User: The target is RNA polymerase subunit sigma-70 from Bacteroidota.

Target sequence: MSEADSKIIEGCIKGKRHAQNKLYGKYAPLMLGVCLRYAKDKAEAEDILQEGFIKIFMNIKSFRSEGSFEGWMKRIIINTAITHIKQNLKYQYHTDIDEIEETHIVPEESGDDDSVVKIPRSQLMSIIQSLPEGYKMVFNLYVFEQLTHKEIAEILGVSVNTSKSQLSKARKLLSTKIAHLTGNKKIAIEG

Starting nanobody, numbered sequentially: EVQLVESGGGVVQPGGSLRLSCAASGFTYSLDSIYWYRQAAGIERELIASIVLGIFTGYVDSVKGRFTISRDNSENTMYLQMNSLRAEDTGLYYCAASEELLILRSGRSDNLYWGQGTLVTVSS

Modelled complex:
């Protein structure tokens, strides 16, 4: 945490509007990236972001400088996303997604001799956003937030086996979509 | 800052098993790809296994079916389970990580963080 960040945080603790604007301007782009992974579109991500920052400002006095300020903010944003999605969820997890067969996904051999396939973050974001809500939620919590299936089950109100199943289905769908974008090599899915 | 520490190397007989560990500190979701490399004496490091986004695994043919890469979120540790070890598996084993989503098709090592390595010796 930089010295400049410490001054901004102190101003936010004191309720200074200018400091709040600076904090938002500095961290909103990063936190929007987090929100986009959970949301169905940009509009929902921006709603989550706004709600999350309100909570950050309301609770910033509780930040004890023990650990990362960025991590503390991210936790609030992620919890806000979870709550927002659960409140608006239709409770229709698409159980037929695991029936999305590989419809002749033929790896295209490219003439590119680069030994590295880089997937642009914008394309990865779009693929994640396209996941059905249940798959997307478990995928985000497991992969990016590094939670165990037990923790995910508690947060989402599902069984551990449901969390594992949703991740497996997310893996299959993501592998298919990523293979289409890379054109050259399927990411191996371990059975 | 990302730091990688390998452990679990040792001396084992042909046909034996070892489990290597890679402990990453400073790990975040920005560590999109983690790899195992090995280096035999006088040879360049070679990529042998990868895990992308924490769930997509890949292996070179020489280890496929014998080695298994895995991740345990409760321990924040990546593992390489090595079974049916052969003399040609002898070498220095490294874990490596990238903060970018990279799908390596060969042993290219640019933009990787590296551990110190752990020695595996397979001898009768």
């Amino acid at each position: 945490m930089s010295e400049a960040d410490s001054k901004i945080i102190e101003g936010c603790i004191k309720g200074k509007r200018h400091a709040q604007n600076k904090l938002y301007g500095k961290y909103a782009p990063l936190m929007l990236g987090v929100c986009l992974r959970y949301a169905k579109d940009k509009a929902e991500a921006e709603d989550i972001l706004q709600e999350g920052f309100i909570k950050i400002f309301m609770n910033i006095k509780s930040f004890r400088s023990e650990g990362s300020f960025e991590g503390w903010m991210k936790r609030i944003i992620i919890n806000t996303a979870i709550t927002h999605i659960k409140q608006n969820l239709k409770y229709q997890y698409h159980t037929d997604i695991d029936e999305i067969e590989e419809t002749h996904i033929v790896p295209e051999e490219s003439g590119d001799d680069d030994s590295v396939v880089k997937i642009p973050r914008s394309q990865l974001m779009s693929i994640i956003q396209s996941l059905p809500e249940g798959y997307k939620m478990v995928f985000n919590l497991y992969v990016f937030e590094q939670l165990t299936h037990k923790e995910i089950a508690e947060i989402l109100g599902v069984s551990v086996n449901t969390s594992k199943s949703q991740l497996s289905k997310a893996r299959k769908l993501l592998s298919t979509k990523i293979a289409h974008l890379t054109g050259n090599k399927k990411i191996a899915i371990e059975g | 800052e990302v730091q990688l520490v390998e452990s679990g190397g040792g001396v084992v007989q042909p046909g034996g098993s070892l489990r290597l560990s890679c402990a990453a500190s400073g790990f975040t979701y920005s560590l999109d790809s983690i790899y195992w490399y090995r280096q035999a004496a006088g040879i360049e490091r070679e990529l042998i296994a990868s895990i992308v986004l924490g769930i997509f695994t890949g292996y070179v043919d020489s280890v496929k079916g014998r080695f298994t890469i895995s991740r345990d979120n409760s321990e924040n540790t990546m593992y390489l389970q090595m079974n049916s070890l052969r003399a040609e598996d002898t070498g220095l084993y490294y874990c490596a990580a990238s903060e970018e989503l990279l799908i390596l098709r060969s042993g290219r090592s640019d933009n990787l963080y590296w551990g110190q390595g752990t020695l595996v010796t397979v001898s009768s």

All structures and binding effects here come from computation, not measurement.

The first step is T57P in CDR2. The starting nanobody has no reliable placement, so Thr57's contacts are unknown. Is complex formation favoured or disfavoured?

Advisor: Favoured, in the prediction. Pro57 only grazes target Arg171 and Ala188, so it may help by stiffening the loop. This variant becomes the reference, the best design so far, on which further edits are made.

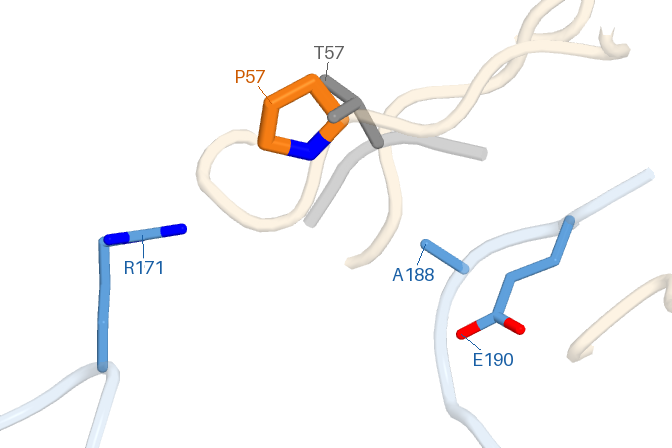
T57P near target Arg171, Ala188 and Glu190, with the old side chain gray, the new one orange and target residues blue. Dashes in these pictures mark polar contacts in a single prediction; some don't hold up in repeat predictions, and the text doesn't count them.

User: Tyr29 in CDR1 brushes target Arg121. Rate Y29D as positive, negative or null for affinity.

Advisor: Strongly negative, most likely. The model can no longer place the nanobody with confidence. The ring may support CDR1, but its faint contact does not explain so large a loss. Tyr29 stays.

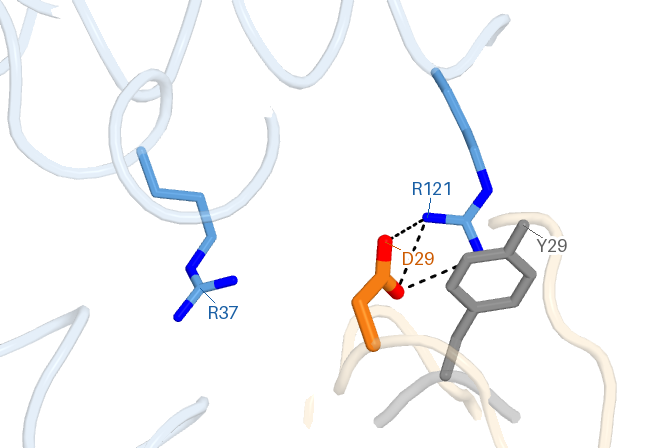
Y29D with target Arg37 and Arg121.

User: Leu104 in CDR3 rests against target Val116. Estimate whether L104Y improves, impairs or maintains binding.

Advisor: Likely impairs it severely. No dependable bound arrangement emerges, perhaps because tyrosine is too bulky for this small hydrophobic contact. Leu104 is kept.

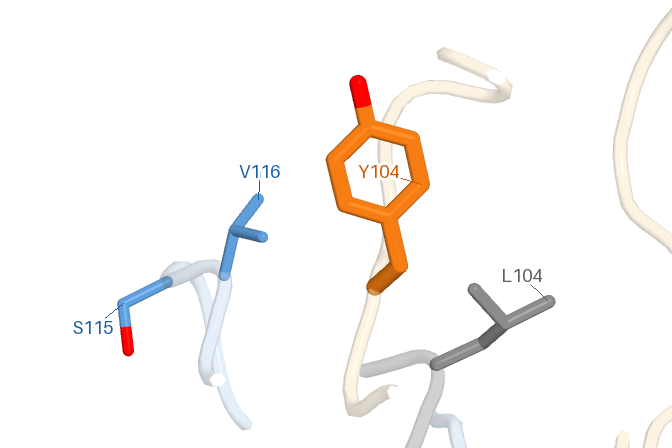
L104Y with target Ser115 and Val116.

User: Arg108 in CDR3 just reaches target Val116. Does R108N favour or disfavour the complex?

Advisor: It is predicted to favour it. Asn108 is equally marginal at Val116, while binder Tyr29 gains packing against target Leu30. Shedding a positive charge near a lysine-bearing stretch of the target may help. R108N joins the reference.

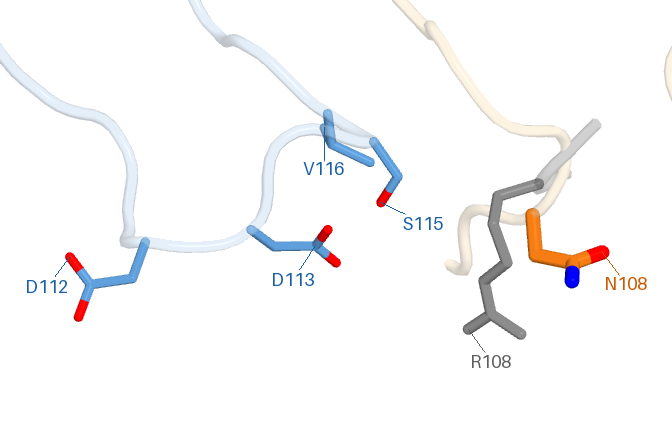
R108N with target Asp112, Asp113, Ser115 and Val116.

User: Asp32 in CDR1 forms a salt bridge with target Arg121. Is D32L positive, negative or null for affinity?

Advisor: Positive, most likely. Leu32 settles against target Phe144. Covering that ring seems to outweigh losing both the salt bridge and the packing of binder Tyr29, Leu53 and Phe56 against target Leu30, Leu124 and Leu174, respectively. D32L is carried forward.

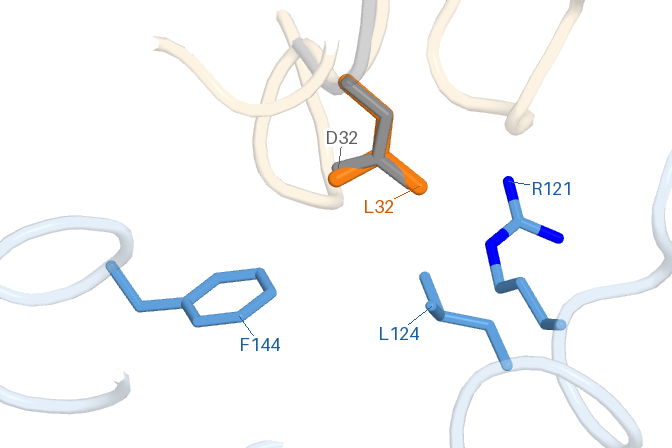
D32L with target Arg121, Leu124 and Phe144.

User: Ser106 in CDR3 skims target Ser115. Would S106R improve, impair or maintain binding?

Advisor: Likely maintain it. Arg106 also only skims Ser115, suggesting that its charge finds no partner. Binder Phe56 regains target Leu174 without clear benefit, and the reference keeps Ser106.

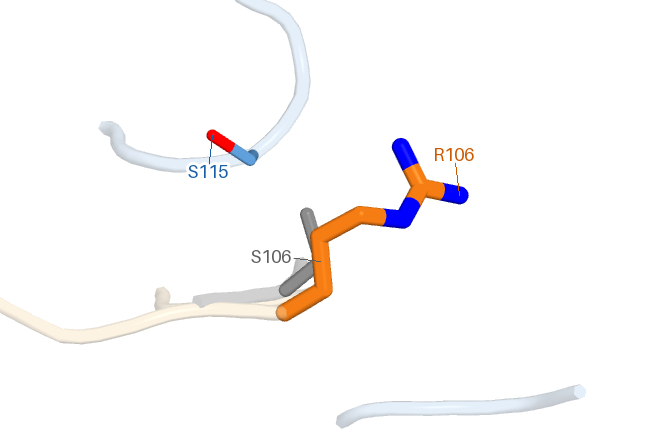
S106R with target Ser115.

User: Ser33 in CDR1 has no lasting target contact, and Val52 in CDR2 lies against target Ile187. Is complex formation favoured or disfavoured by S33G/V52L?

Advisor: Favoured, as modelled. Gly33 still has no steady partner, and Leu52 keeps the Ile187 contact. Binder Phe56 recovers target Leu174, while binder Ser50 and Tyr59 lose hydrogen bonds to the backbone of target Ile189. Leucine may fill the space better, or glycine may let the loops adjust, but their contributions cannot be separated. Both enter the reference.

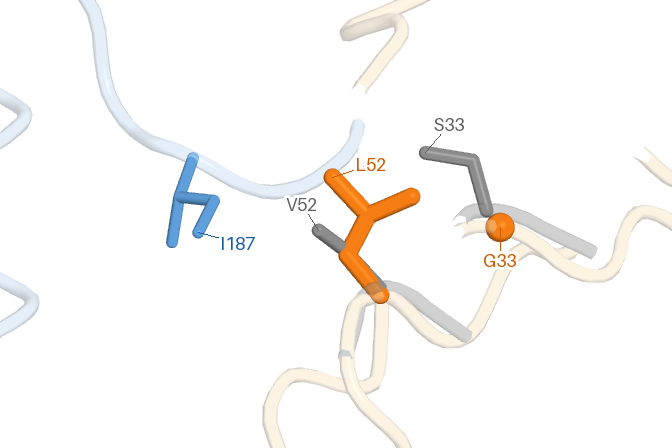
S33G/V52L with target Ile187.

User: Ser50 in CDR2 lightly touches target Ile189. Ile103 in CDR3 pairs its backbone with target Val117 and packs against target Ile119 and Ile187. How does S50V/I103F rate for affinity?

Advisor: Negative, most likely. Val50 has no stable contact. Phe103 retains the pairing and Ile119 but trades Ile187 for target Ile178, and binder Asp61 and Leu101 come away from target Gly191 and Leu124, respectively. The ring may crowd the interface, though either edit could be responsible. Neither is kept.

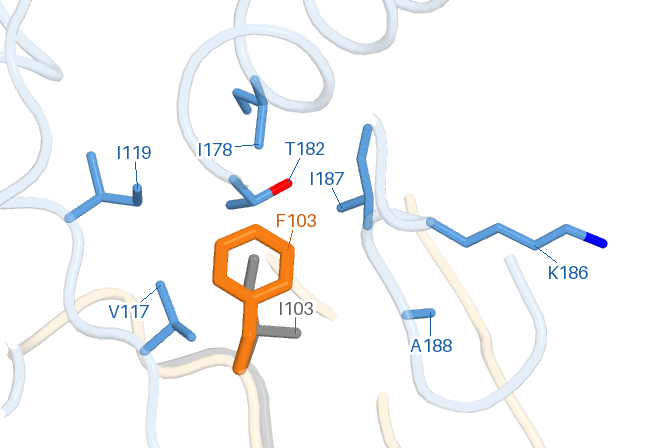
I103F with target Val117, Ile119, Ile178 and Ile187.

User: Phe56 in CDR2 nestles among target Arg171, Leu174, Ser175 and Ile187. Estimate what F56S does to binding.

Advisor: Likely impairs it greatly. Ser56 loses Leu174 and hardly reaches the others. Binder Ile55 also loses its packing against target Val143 and its backbone hydrogen bond to Arg171. Serine probably leaves a hollow that unsettles the loop tip. Phe56 remains.

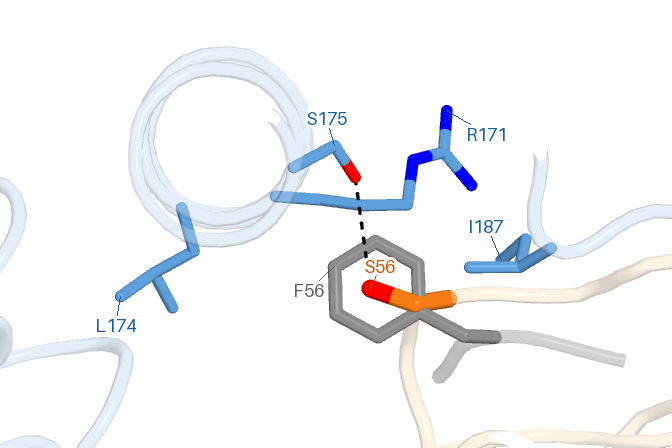
F56S with target Arg171, Leu174, Ser175 and Ile187.

User: Leu53 in CDR2 sits against target Leu124 and Val143. Is the complex favoured or disfavoured by L53I?

Advisor: Heavily disfavoured, by prediction. Ile53 meets target Phe139 instead. Binder Leu32 replaces binder Leu101 against Leu124, and binder Asn73 exchanges packing against target Tyr142 for a hydrogen bond to the backbone of target Gln146. Isoleucine branches closer to the backbone than leucine, so shape is the probable cause. Leu53 stays.

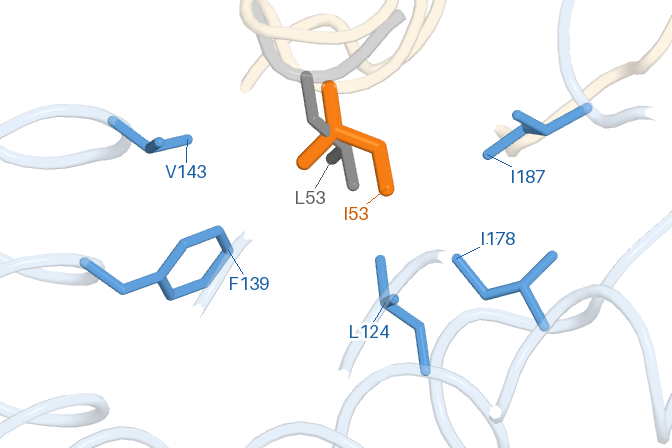
L53I with target Leu124, Phe139 and Val143.

User: Arg105 in CDR3 pairs its backbone with target Ser115 and leans on that residue and target Lys185. Rate R105G for affinity.

Advisor: Null, most likely. Gly105 retains only a glancing touch with Ser115, suggesting that this end of the pairing contributes little. The reference is unchanged.

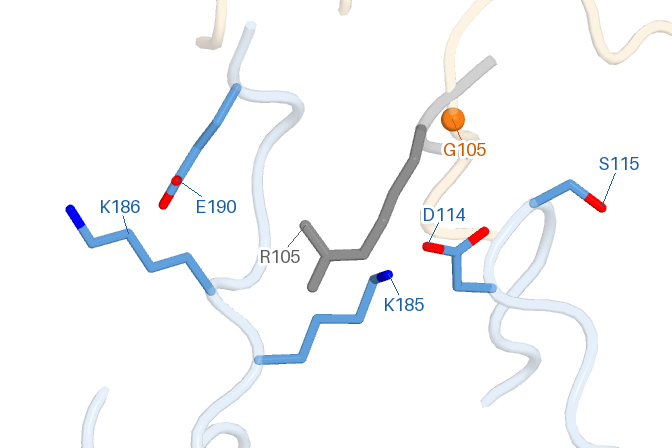
R105G with target Asp114, Ser115, Lys185 and Lys186.

User: Back at Phe56, whose ring meets target Arg171, Leu174, Ser175 and Ile187, would F56H improve, impair or maintain binding?

Advisor: Likely impair it sharply. His56 hydrogen-bonds to Ser175 and packs against it and target Ile178. Binder Leu53 gains target Phe139, but binder Ile55, Asp61 and Leu101 lose target Val143, Gly191 and Leu124, respectively. As with serine, a smaller, more polar side chain seems a poor substitute for hydrophobic bulk. Phe56 is retained.

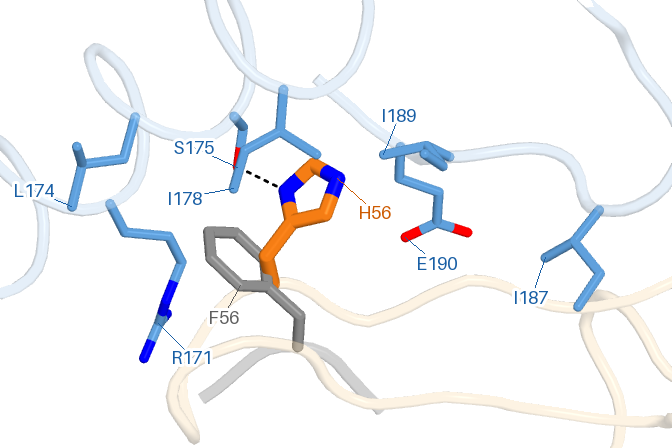
F56H with target Arg171, Leu174, Ser175, Ile178 and Ile187.

User: Arg105 still contacts target Ser115 and Lys185. Is complex formation favoured or disfavoured by R105Y?

Advisor: Neither; predicted formation is about the same. Tyr105 preserves those contacts, adds packing against target Val117 and Lys186, and hydrogen-bonds to the Lys186 backbone. Since glycine does as well, contacts here may be too exposed to matter. The reference keeps Arg105.

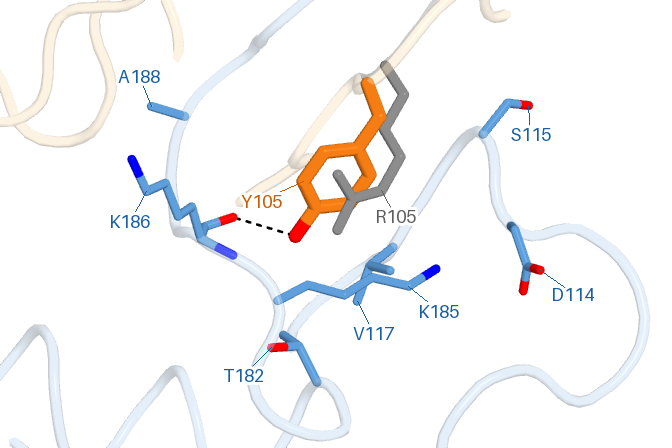
R105Y with target Ser115, Val117, Lys185 and Lys186.

User: Returning to Leu53, against target Leu124 and Val143, is L53V positive, negative or null for affinity?

Advisor: Very negative, most likely. Val53 shifts to target Phe139, as isoleucine does. Binder Ser30 and Leu32 pick up target Arg121, and Leu32 also reaches Leu124, but framework Arg71 and Asn73 lose contacts around target Tyr142 and Val143. Both replacements branch at the beta carbon, suggesting that the site needs leucine's more distant fork. The edit is dropped.

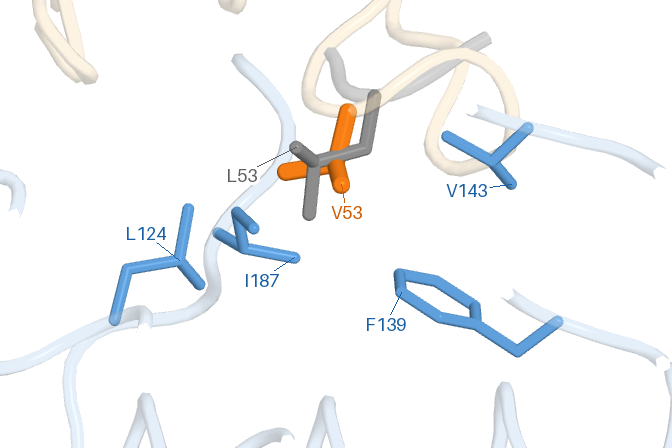
L53V with target Leu124, Phe139, Val143 and Ile187.

User: Glu100 in CDR3 makes faint contact with target Lys118 and Arg121. Estimate the effect of E100D on binding.

Advisor: Likely maintains it. Asp100 forms salt bridges with both and packs against Lys118. The cost of stripping water from these charges may cancel their attraction. Glu100 stays.

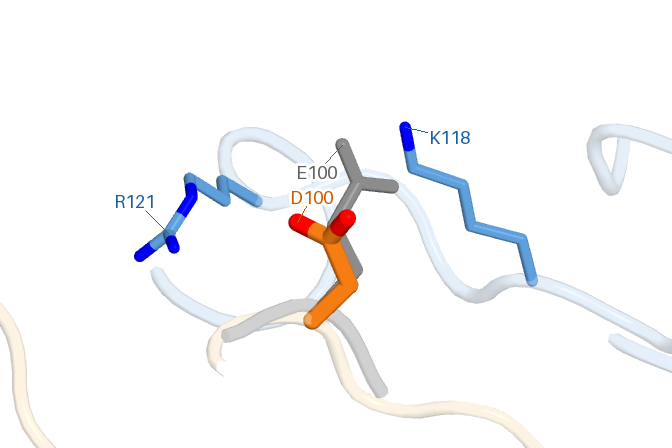
E100D with target Lys118 and Arg121.

User: Gly58 in CDR2 grazes target Ala188 and Ile189. Does G58S favour or disfavour the complex?

Advisor: Neither, as computed. Ser58 brushes only Ile189, so there seems to be room for a small side chain but little for it to grip. The reference holds.

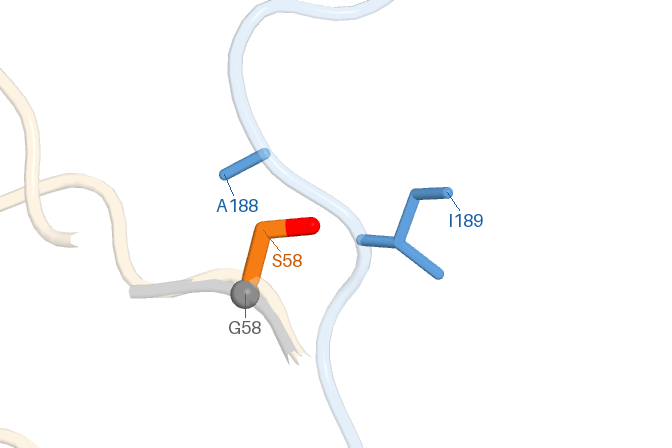
G58S with target Ala188 and Ile189.

User: Asn108 in CDR3 is just within reach of target Val116. Rate N108L for affinity.

Advisor: Null, most likely. Leu108 has no persistent target contact, and binder Asn73 loses its packing against target Tyr142. The tie suggests that R108N helps by removing arginine, with nothing special about asparagine. Asn108 is kept.

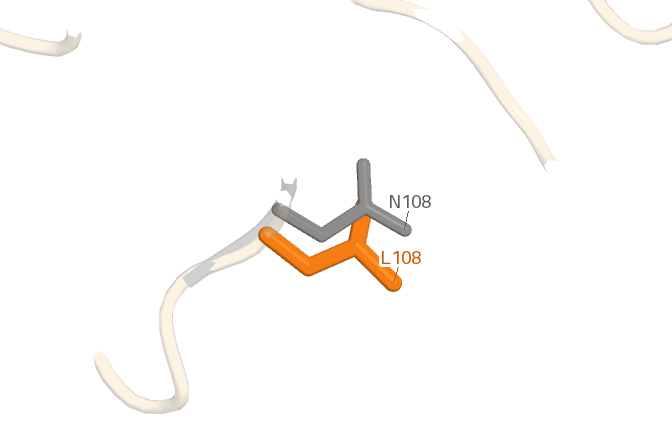
N108L, with no target residue near enough to be drawn.

User: Which design ranks best overall?

Advisor: The reference carrying D32L/S33G/V52L/T57P/R108N. It is predicted to bind far better than the start, with a confidently modelled interface.

Its sequence: EVQLVESGGGVVQPGGSLRLSCAASGFTYSLLGIYWYRQAAGIERELIASILLGIFPGYVDSVKGRFTISRDNSENTMYLQMNSLRAEDTGLYYCAASEELLILRSGNSDNLYWGQGTLVTVSS

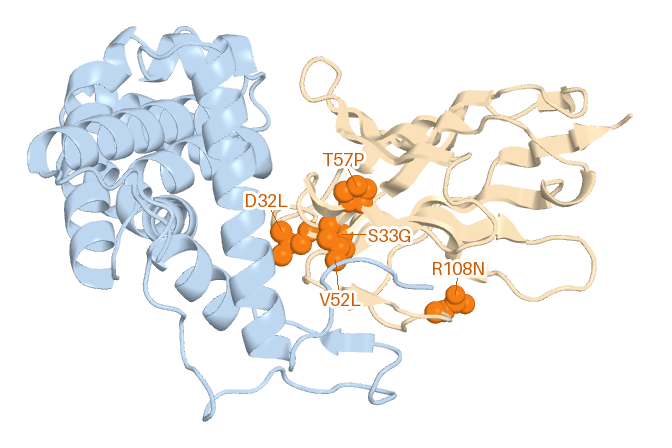
The whole final complex, with the target pale blue, the binder pale orange and side chains that differ from the start as orange spheres.

User: What does this target want from a binder?

Advisor: The predictions favour closely fitted hydrophobic side chains on the target's helices. In CDR2, that means leucine at 53 against target Leu124 and Val143, and phenylalanine at 56 among target Arg171, Leu174, Ser175 and Ile187. Binder Leu52 and Ile55 pack alongside them, with proline preferred at 57. In CDR1, they favour keeping Tyr29 and placing leucine at 32 against target Phe144.

In the model, CDR3 runs along a target strand, with binder Leu101 and Ile103 pairing their backbones with target Ile119 and Val117, and binder Leu104 covering target Val116. Framework Arg71 and Asn73 add hydrogen bonds to the target backbone around Tyr142, though no edit tests them.

The predictions disfavour beta-branching at binder position 53, smaller polar residues at 56, aspartate at 29 or 32, tyrosine at 104, arginine at 108 and the S50V/I103F pair. Positions 58, 100, 105 and 106 tolerate the edits tried, but extra contacts there, even salt bridges, bring no predicted gain.